# Reshaping a minibinder for ribosome-binding factor A

The surface this binder covered on Phytoplasma ribosome-binding factor A ran from an early helix bearing acidic side chains, across a strand and its neighboring loops, to a final helix rich in leucine and isoleucine. The binder, a 94-residue miniprotein, met it mainly with beta strands. All structures and binding effects here were computed, so experiments might tell a different story.

Target sequence: MNNITNKRRANLIYELLVDIVNDIIKDAQIGYITVTGVDLSNDLSFCNIFYTILNDTPELLSLVSKTLEENKREIRLRLAGKIQHMKKIPNLIFKYDESLTYGKKIDKILDNIIK

Starting binder: DNIRVKAKQPLLEGKRLKIIFRARFKSGHRADFLAVFKAKKPIKESTVKEIIEESRKKVLELLREGKMKKRGELAPFSITVNGVEVYAVLLKLN

The two are predicted to dock like this:
Amino acid sequence: MNNITNKRRANLIYELLVDIVNDIIKDAQIGYITVTGVDLSNDLSFCNIFYTILNDTPELLSLVSKTLEENKREIRLRLAGKIQHMKKIPNLIFKYDESLTYGKKIDKILDNIIK
Amino acid sequence: DNIRVKAKQPLLEGKRLKIIFRARFKSGHRADFLAVFKAKKPIKESTVKEIIEESRKKVLELLREGKMKKRGELAPFSITVNGVEVYAVLLKLN
Repeated sequence: MNNITNKRRANLIYELLVDIVNDIIKDAQIGYITVTGVDLSNDLSFCNIFYTILNDTPELLSLVSKTLEENKREIRLRLAGKIQHMKKIPNLIFKYDESLTYGKKIDKILDNIIK
Repeated sequence: DNIRVKAKQPLLEGKRLKIIFRARFKSGHRADFLAVFKAKKPIKESTVKEIIEESRKKVLELLREGKMKKRGELAPFSITVNGVEVYAVLLKLN
């Protein structure tokens, strides 16, 4: 098992997906989708793709999740065309990135600067 | 050194403005940043274009100084628009 090789594969997938996702999903309400991270399983069976959007209301979070699922096959096919050298093309699992709890931290910093 | 920074869809919400910036480095590597601005008074829509351009320049400056290398990193910055200082925080999203 080579964790360094898997991290390099995950980084490649990350770099490709940033453009692929935003090229396929053109919904003005959703806007720009940021891919914040990619986790590739060791056996290459699946790939967790973490994302966020600028306008993260519950309604738009539900919409982007649904839209990603509806377009998952097309996204995977475009990815497959760019990673044909890999033994497998992983199944894509989209996950909203809840680890970036930046709202409170940003507000605190701004409130300290702005009186 | 040949870093390009582009603004993506801004979101204006009264006294708050959010902007996504995508940077592309000479290596081909890219990163996305969230800039959050807060003002004492509601931000006029007519000012947003100037905020975007001044912020883009400031983000580029920070990146050229080798800052903002780690995901989740936060950096305060300010810009001047129409003689008024506007404060922001930049977040590295990836």

Each round mutated the parent sequence, meaning the best design so far. Mutations were carried forward only when the new design came out ahead.

## Round 1: Positions 11 and 93

Leucine 11 to lysine was paired with leucine 93 to phenylalanine. Leu11 had rested against target Leu54 and Asn55, and Leu93 against target Thr34. The pair was predicted to be very harmful. No reliable bound arrangement emerged, so the contacts could not show which mutation was responsible.

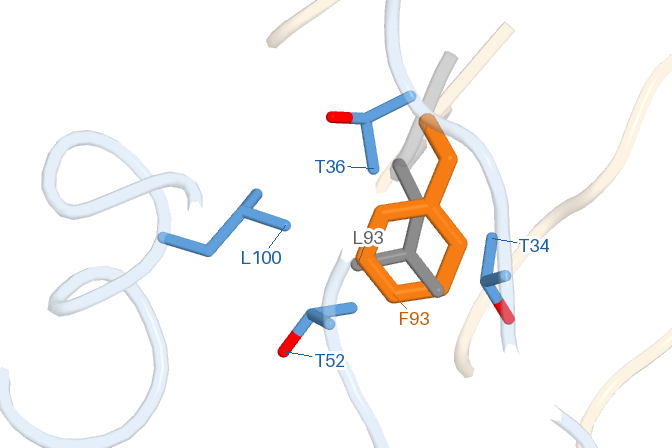
Leucine 93 to phenylalanine near target Thr34, Thr36 and Thr52, with the old side chain gray, the new one orange and target residues blue. Each close-up shows one of several predicted models, with close polar atoms joined by dashes; only those that persist from model to model count as bonds in the text.

## Round 2: Position 18

The mutation was lysine 18 to valine, at a site touching target Leu54. It was predicted to be harmless, but no improvement. Valine kept that contact, while binder Val36 gained one with Leu54 and binder Leu11 and Ile20 lost theirs. The positive charge seemed dispensable.

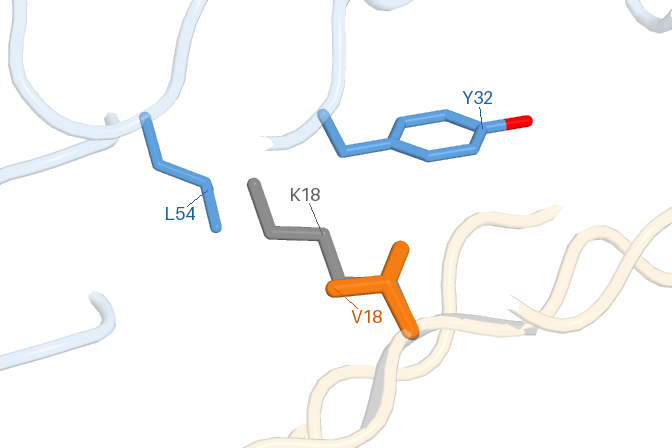
Lysine 18 to valine beside target Tyr32 and Leu54, with the old binder overlaid on the new pose.

## Round 3: Position 8

Lysine 8 to methionine changed a first-strand residue lying against target Tyr32. The design came out ahead in the prediction and became the parent sequence. Methionine touched the same tyrosine, and its flexible, uncharged side chain probably suited the aromatic ring better.

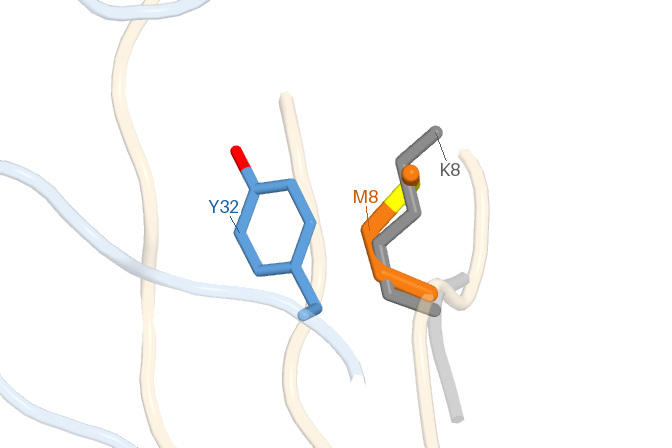
Lysine 8 to methionine beside target Tyr32.

## Round 4: Position 18

Lysine 18 to arginine revisited the contact with target Leu54. This was computed to be unfavorable. Arginine preserved the contact and added a hydrogen bond to the backbone of Leu54, so the contacts did not explain the setback.

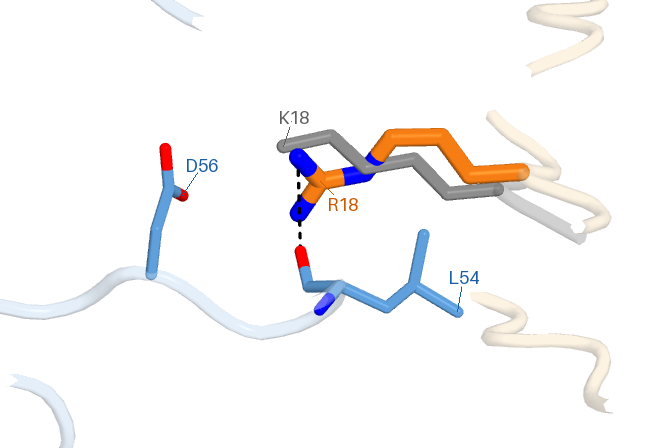
Lysine 18 to arginine near target Leu54 and Asp56.

## Round 5: Positions 37 and 91

Phenylalanine 37 to tyrosine came with leucine 91 to valine. Phe37 had only grazed target Leu110, whereas Leu91 sat against target Tyr102 and Ile106. The result was less likely to bind, by the model. Tyr37 stayed peripheral, Val91 no longer reached Tyr102, and binder Leu74 lost contact with Ile106. Shortening residue 91 was the likelier cause, though it was not tested alone.

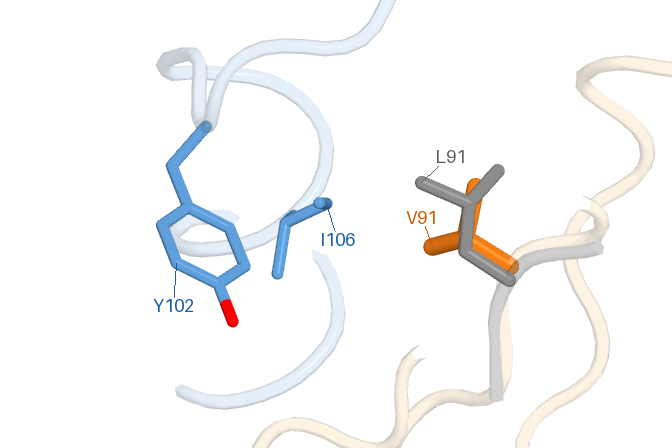
Leucine 91 to valine beside target Tyr102 and Ile106.

## Round 6: Position 89

Valine 89 to isoleucine enlarged a side chain nestled among Ile106, Ile109 and Leu110 on the target's final helix. The prediction was essentially unchanged. Isoleucine met the same partners, suggesting room for an extra carbon but little reward for it.

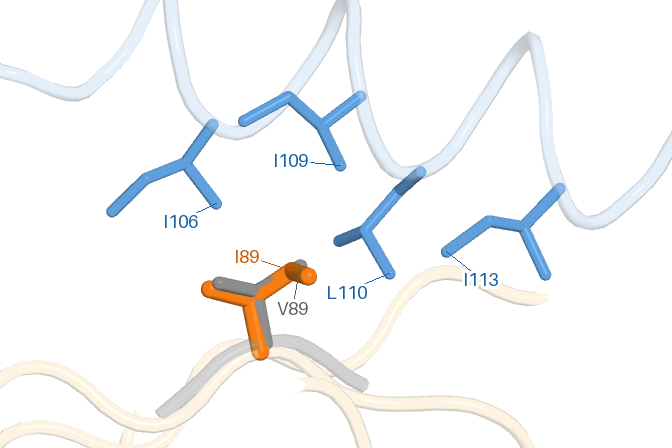
Valine 89 to isoleucine among target Ile106, Ile109, Leu110 and Ile113.

## Round 7: Positions 11 and 89

Leucine 11 to isoleucine, at the contact with target Leu54 and Asn55, accompanied valine 89 to phenylalanine, facing target Ile106, Ile109 and Leu110. The design came out far behind in the prediction, and the model could not place it with confidence. A rigid ring may have crowded the helix, but position 11 had also changed in round 1 and remained a suspect.

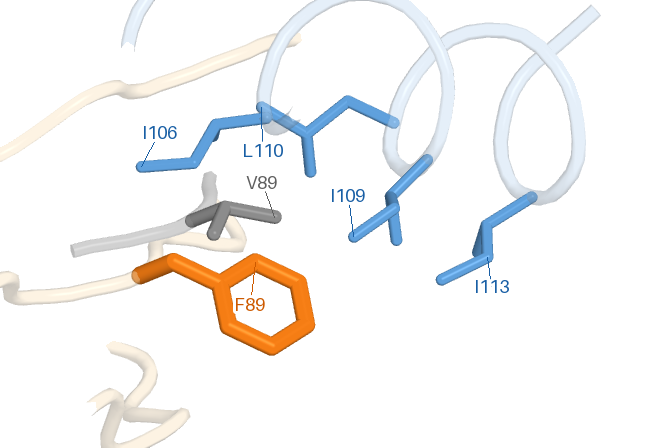
Valine 89 to phenylalanine with target Ile106, Ile109, Leu110 and Ile113.

## Round 8: Position 34

Leucine 34 to alanine trimmed a third-strand residue that only brushed target Leu54 in the parent sequence. It was predicted to be harmful. Alanine made no consistent target contact, and binder Met8 and Gln9 lost their hold on target Tyr32, although Lys6 gained a contact there. A longer side chain at 34 may have helped seat the sheet.

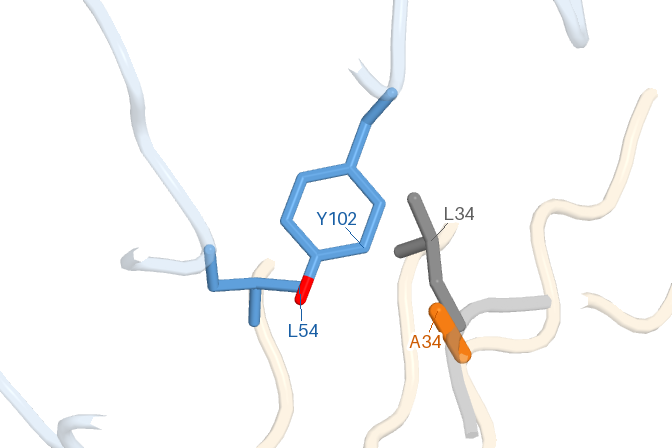
Leucine 34 to alanine near target Leu54 and Tyr102.

## Round 9: Positions 10 and 91

Proline 10 to tyrosine was combined with leucine 91 to methionine. Pro10 had skimmed target Leu54, while Leu91 contacted target Tyr102 and Ile106. The combination was computed to be favorable, and both mutations entered the parent sequence.

Tyr10 remained marginal, Met91 kept both partners, and binder Leu34 gained contact with Tyr102. Methionine may have fitted the helix more closely, or removing proline may have steadied the first strand. The round could not separate these effects.

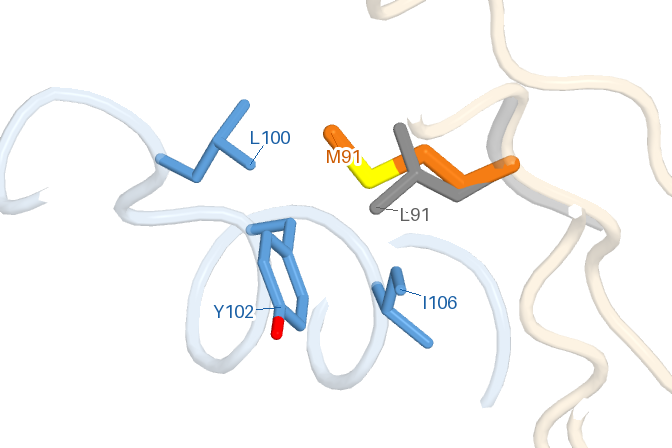
Leucine 91 to methionine near target Leu100, Tyr102 and Ile106.

## Round 10: Positions 10 and 20

Next came tyrosine 10 to phenylalanine and isoleucine 20 to leucine. Tyr10 had scarcely reached target Leu54, while Ile20 touched both it and target Tyr32. The design came out level in the prediction. Phe10 stayed marginal and Leu20 kept only Tyr32. New polar contacts, including a salt bridge from binder Lys18 to target Asp56, may have offset the losses.

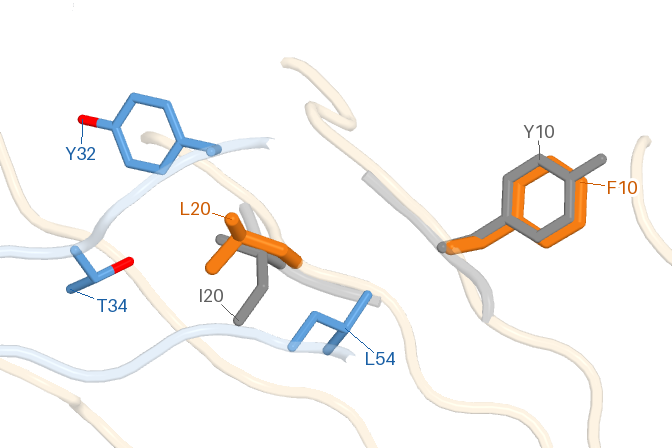
Isoleucine 20 to leucine and tyrosine 10 to phenylalanine near target Tyr32, Thr34 and Leu54.

## Round 11: Positions 22 and 34

Arginine 22 to tryptophan was joined by leucine 34 to lysine. Arg22 had formed a salt bridge with target Asp19, and Leu34 had leaned on target Tyr102. Together they were computed to be neutral. Trp22 lost the bridge and only grazed target Tyr32, while Lys34 lay against target Leu54. Lysine's long carbon chain perhaps supplied bulk that alanine had lacked.

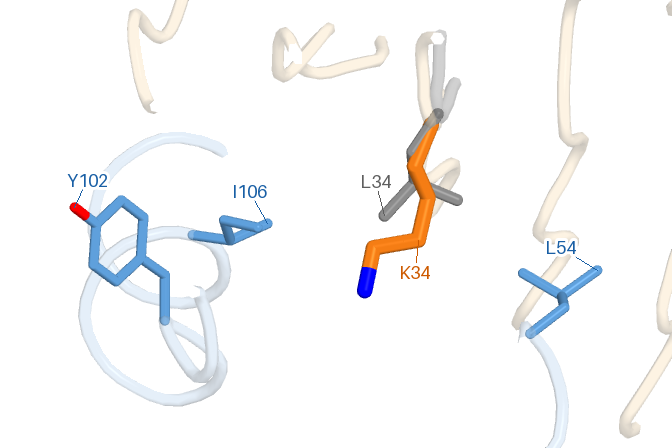
Leucine 34 to lysine near target Leu54, Tyr102 and Ile106.

## Round 12: Position 93

Leucine 93 to methionine altered a loop residue resting on target Thr34. By the model, the design was about as likely to bind as before. Methionine made only glancing contact with target Thr34, Thr36 and Thr52, suggesting that snug packing here was not essential.

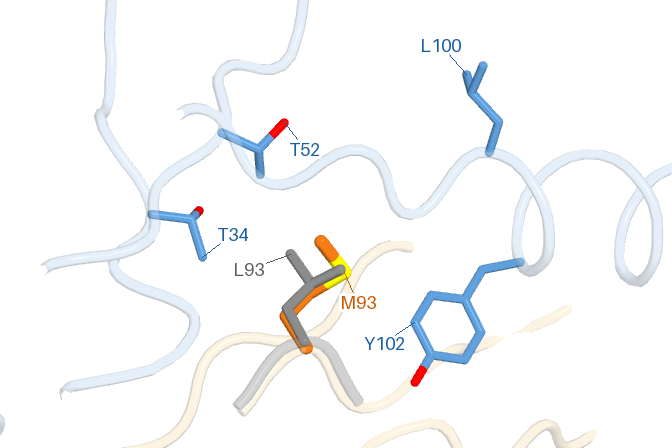
Leucine 93 to methionine near target Thr34, Thr52, Leu100 and Tyr102.

## Round 13: Position 9

Glutamine 9 to proline replaced a residue that hydrogen-bonded to the backbone of target Tyr32 and touched target Leu54. It was computed to be strongly unfavorable. Proline lay against Tyr32 without the hydrogen bond, and binder Asp32 also lost its bond to that tyrosine. Proline has no hydrogen to donate and fits strands poorly, which probably unsettled this edge of the interface.

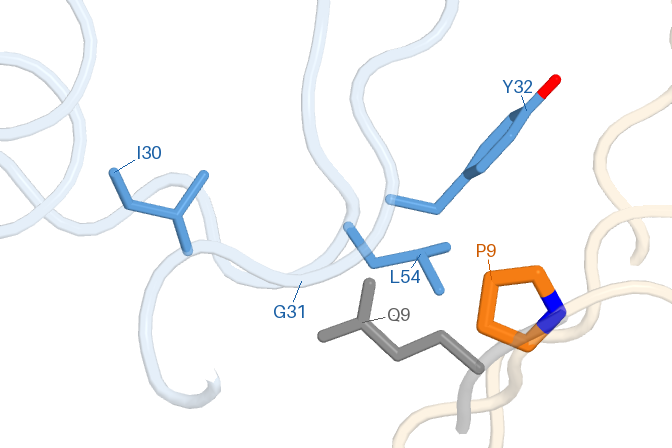
Glutamine 9 to proline near target Ile30, Gly31, Tyr32 and Leu54.

## Round 14: Positions 93 and 94

Leucine 93 to arginine and asparagine 94 to aspartate changed the binder's tail. Leu93 had touched target Thr34, while Asn94 contacted target Tyr14 and Thr36 and hydrogen-bonded to Tyr14 and the Val35 backbone. The pair came out behind in the prediction.

Arg93 formed a hydrogen bond to target Thr52, but Asp94 retained only the Tyr14 contacts. Losing asparagine's amide, a hydrogen-bond donor, may have mattered, though arginine could have contributed too.

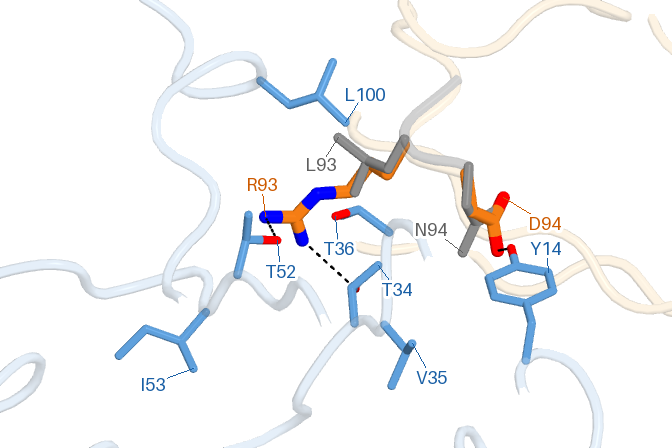
Asparagine 94 to aspartate and leucine 93 to arginine near target Tyr14, Thr34, Val35, Thr36 and Thr52.

## Round 15: Position 22

Arginine 22 to histidine replaced a salt-bridge partner of target Asp19. It was predicted to be helpful and joined the parent sequence. His22 hydrogen-bonded to target Tyr32, and binder Arg30 gained contact with target Tyr14, although hydrogen bonds to target Thr34 and Thr36 disappeared. The compact polar ring probably suited Tyr32 better than arginine or bulky tryptophan, while binder Arg24 and Arg30 still paired with Asp19.

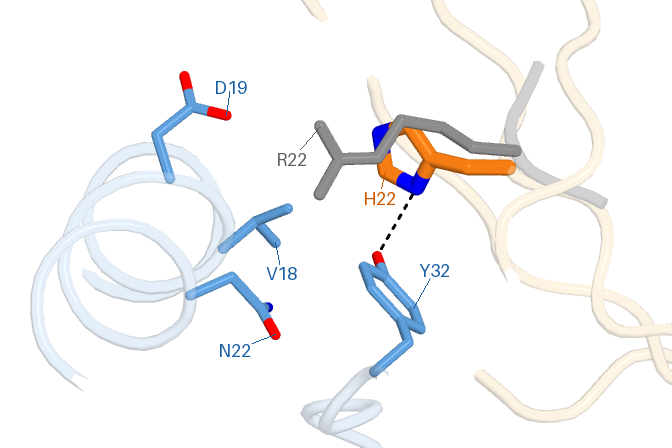
Arginine 22 to histidine near target Val18, Asp19, Asn22 and Tyr32.

## Round 16: Positions 9 and 37

Glutamine 9 to alanine was paired with phenylalanine 37 to arginine. Gln9 had engaged the target's Tyr32 backbone and Leu54, while Phe37 lightly touched target Leu110. The design was much less likely to bind, by the model. Ala9 lost the hydrogen bond and hardly reached Leu54, Arg37 found no lasting partner, and binder Met91 lost target Tyr102. The echo of round 13 pointed toward Gln9, but replacing Phe37 could also have disturbed the binder's fold.

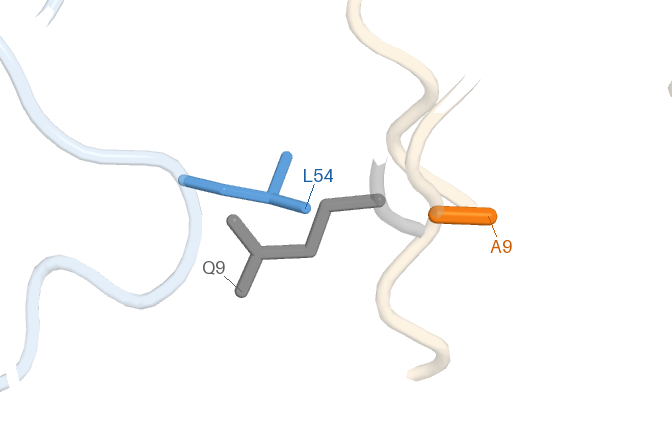
Glutamine 9 to alanine beside target Leu54, with the old binder overlaid on the new pose.

## What this target wanted from a binder

The best design came from round 15 and finished far ahead of the start in the prediction, with a confidently modelled interface. It carried lysine 8 to methionine, proline 10 to tyrosine, arginine 22 to histidine and leucine 91 to methionine.

Final binder: DNIRVKAMQYLLEGKRLKIIFHARFKSGHRADFLAVFKAKKPIKESTVKEIIEESRKKVLELLREGKMKKRGELAPFSITVNGVEVYAVLMKLN

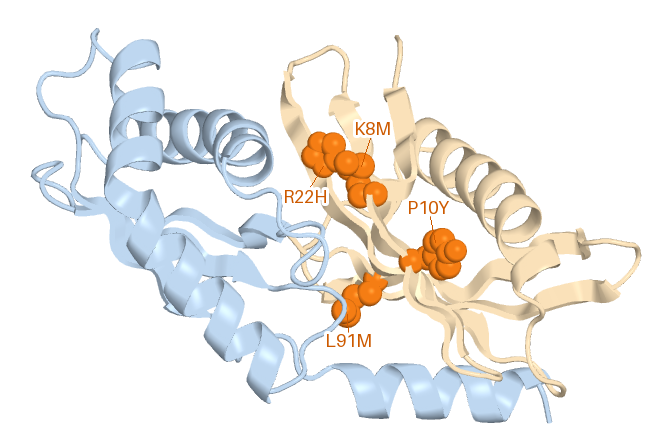
The final complex, with the target pale blue, the binder pale orange and side chains that differ from the start as orange spheres.

Around target Tyr32 and Leu54, the predictions favored nonpolar packing mixed with hydrogen bonds: methionine at binder position 8, glutamine at 9 and histidine at 22, with Leu11 retained. Along the target's final helix, they favored medium-sized nonpolar side chains, with valine or isoleucine at 89 and enough length at 91 to reach Tyr102. At the early helix, the best design kept binder Arg24 and Arg30 opposite target Asp19, and Asn94 against target Tyr14.

The predictions argued against proline at binder position 9, arginine at 18 and alanine at 34. Evidence from paired mutations also urged caution over replacing Leu11 or Phe37, shrinking 9 or 91, placing a ring at 89, or adding charged side chains to the tail.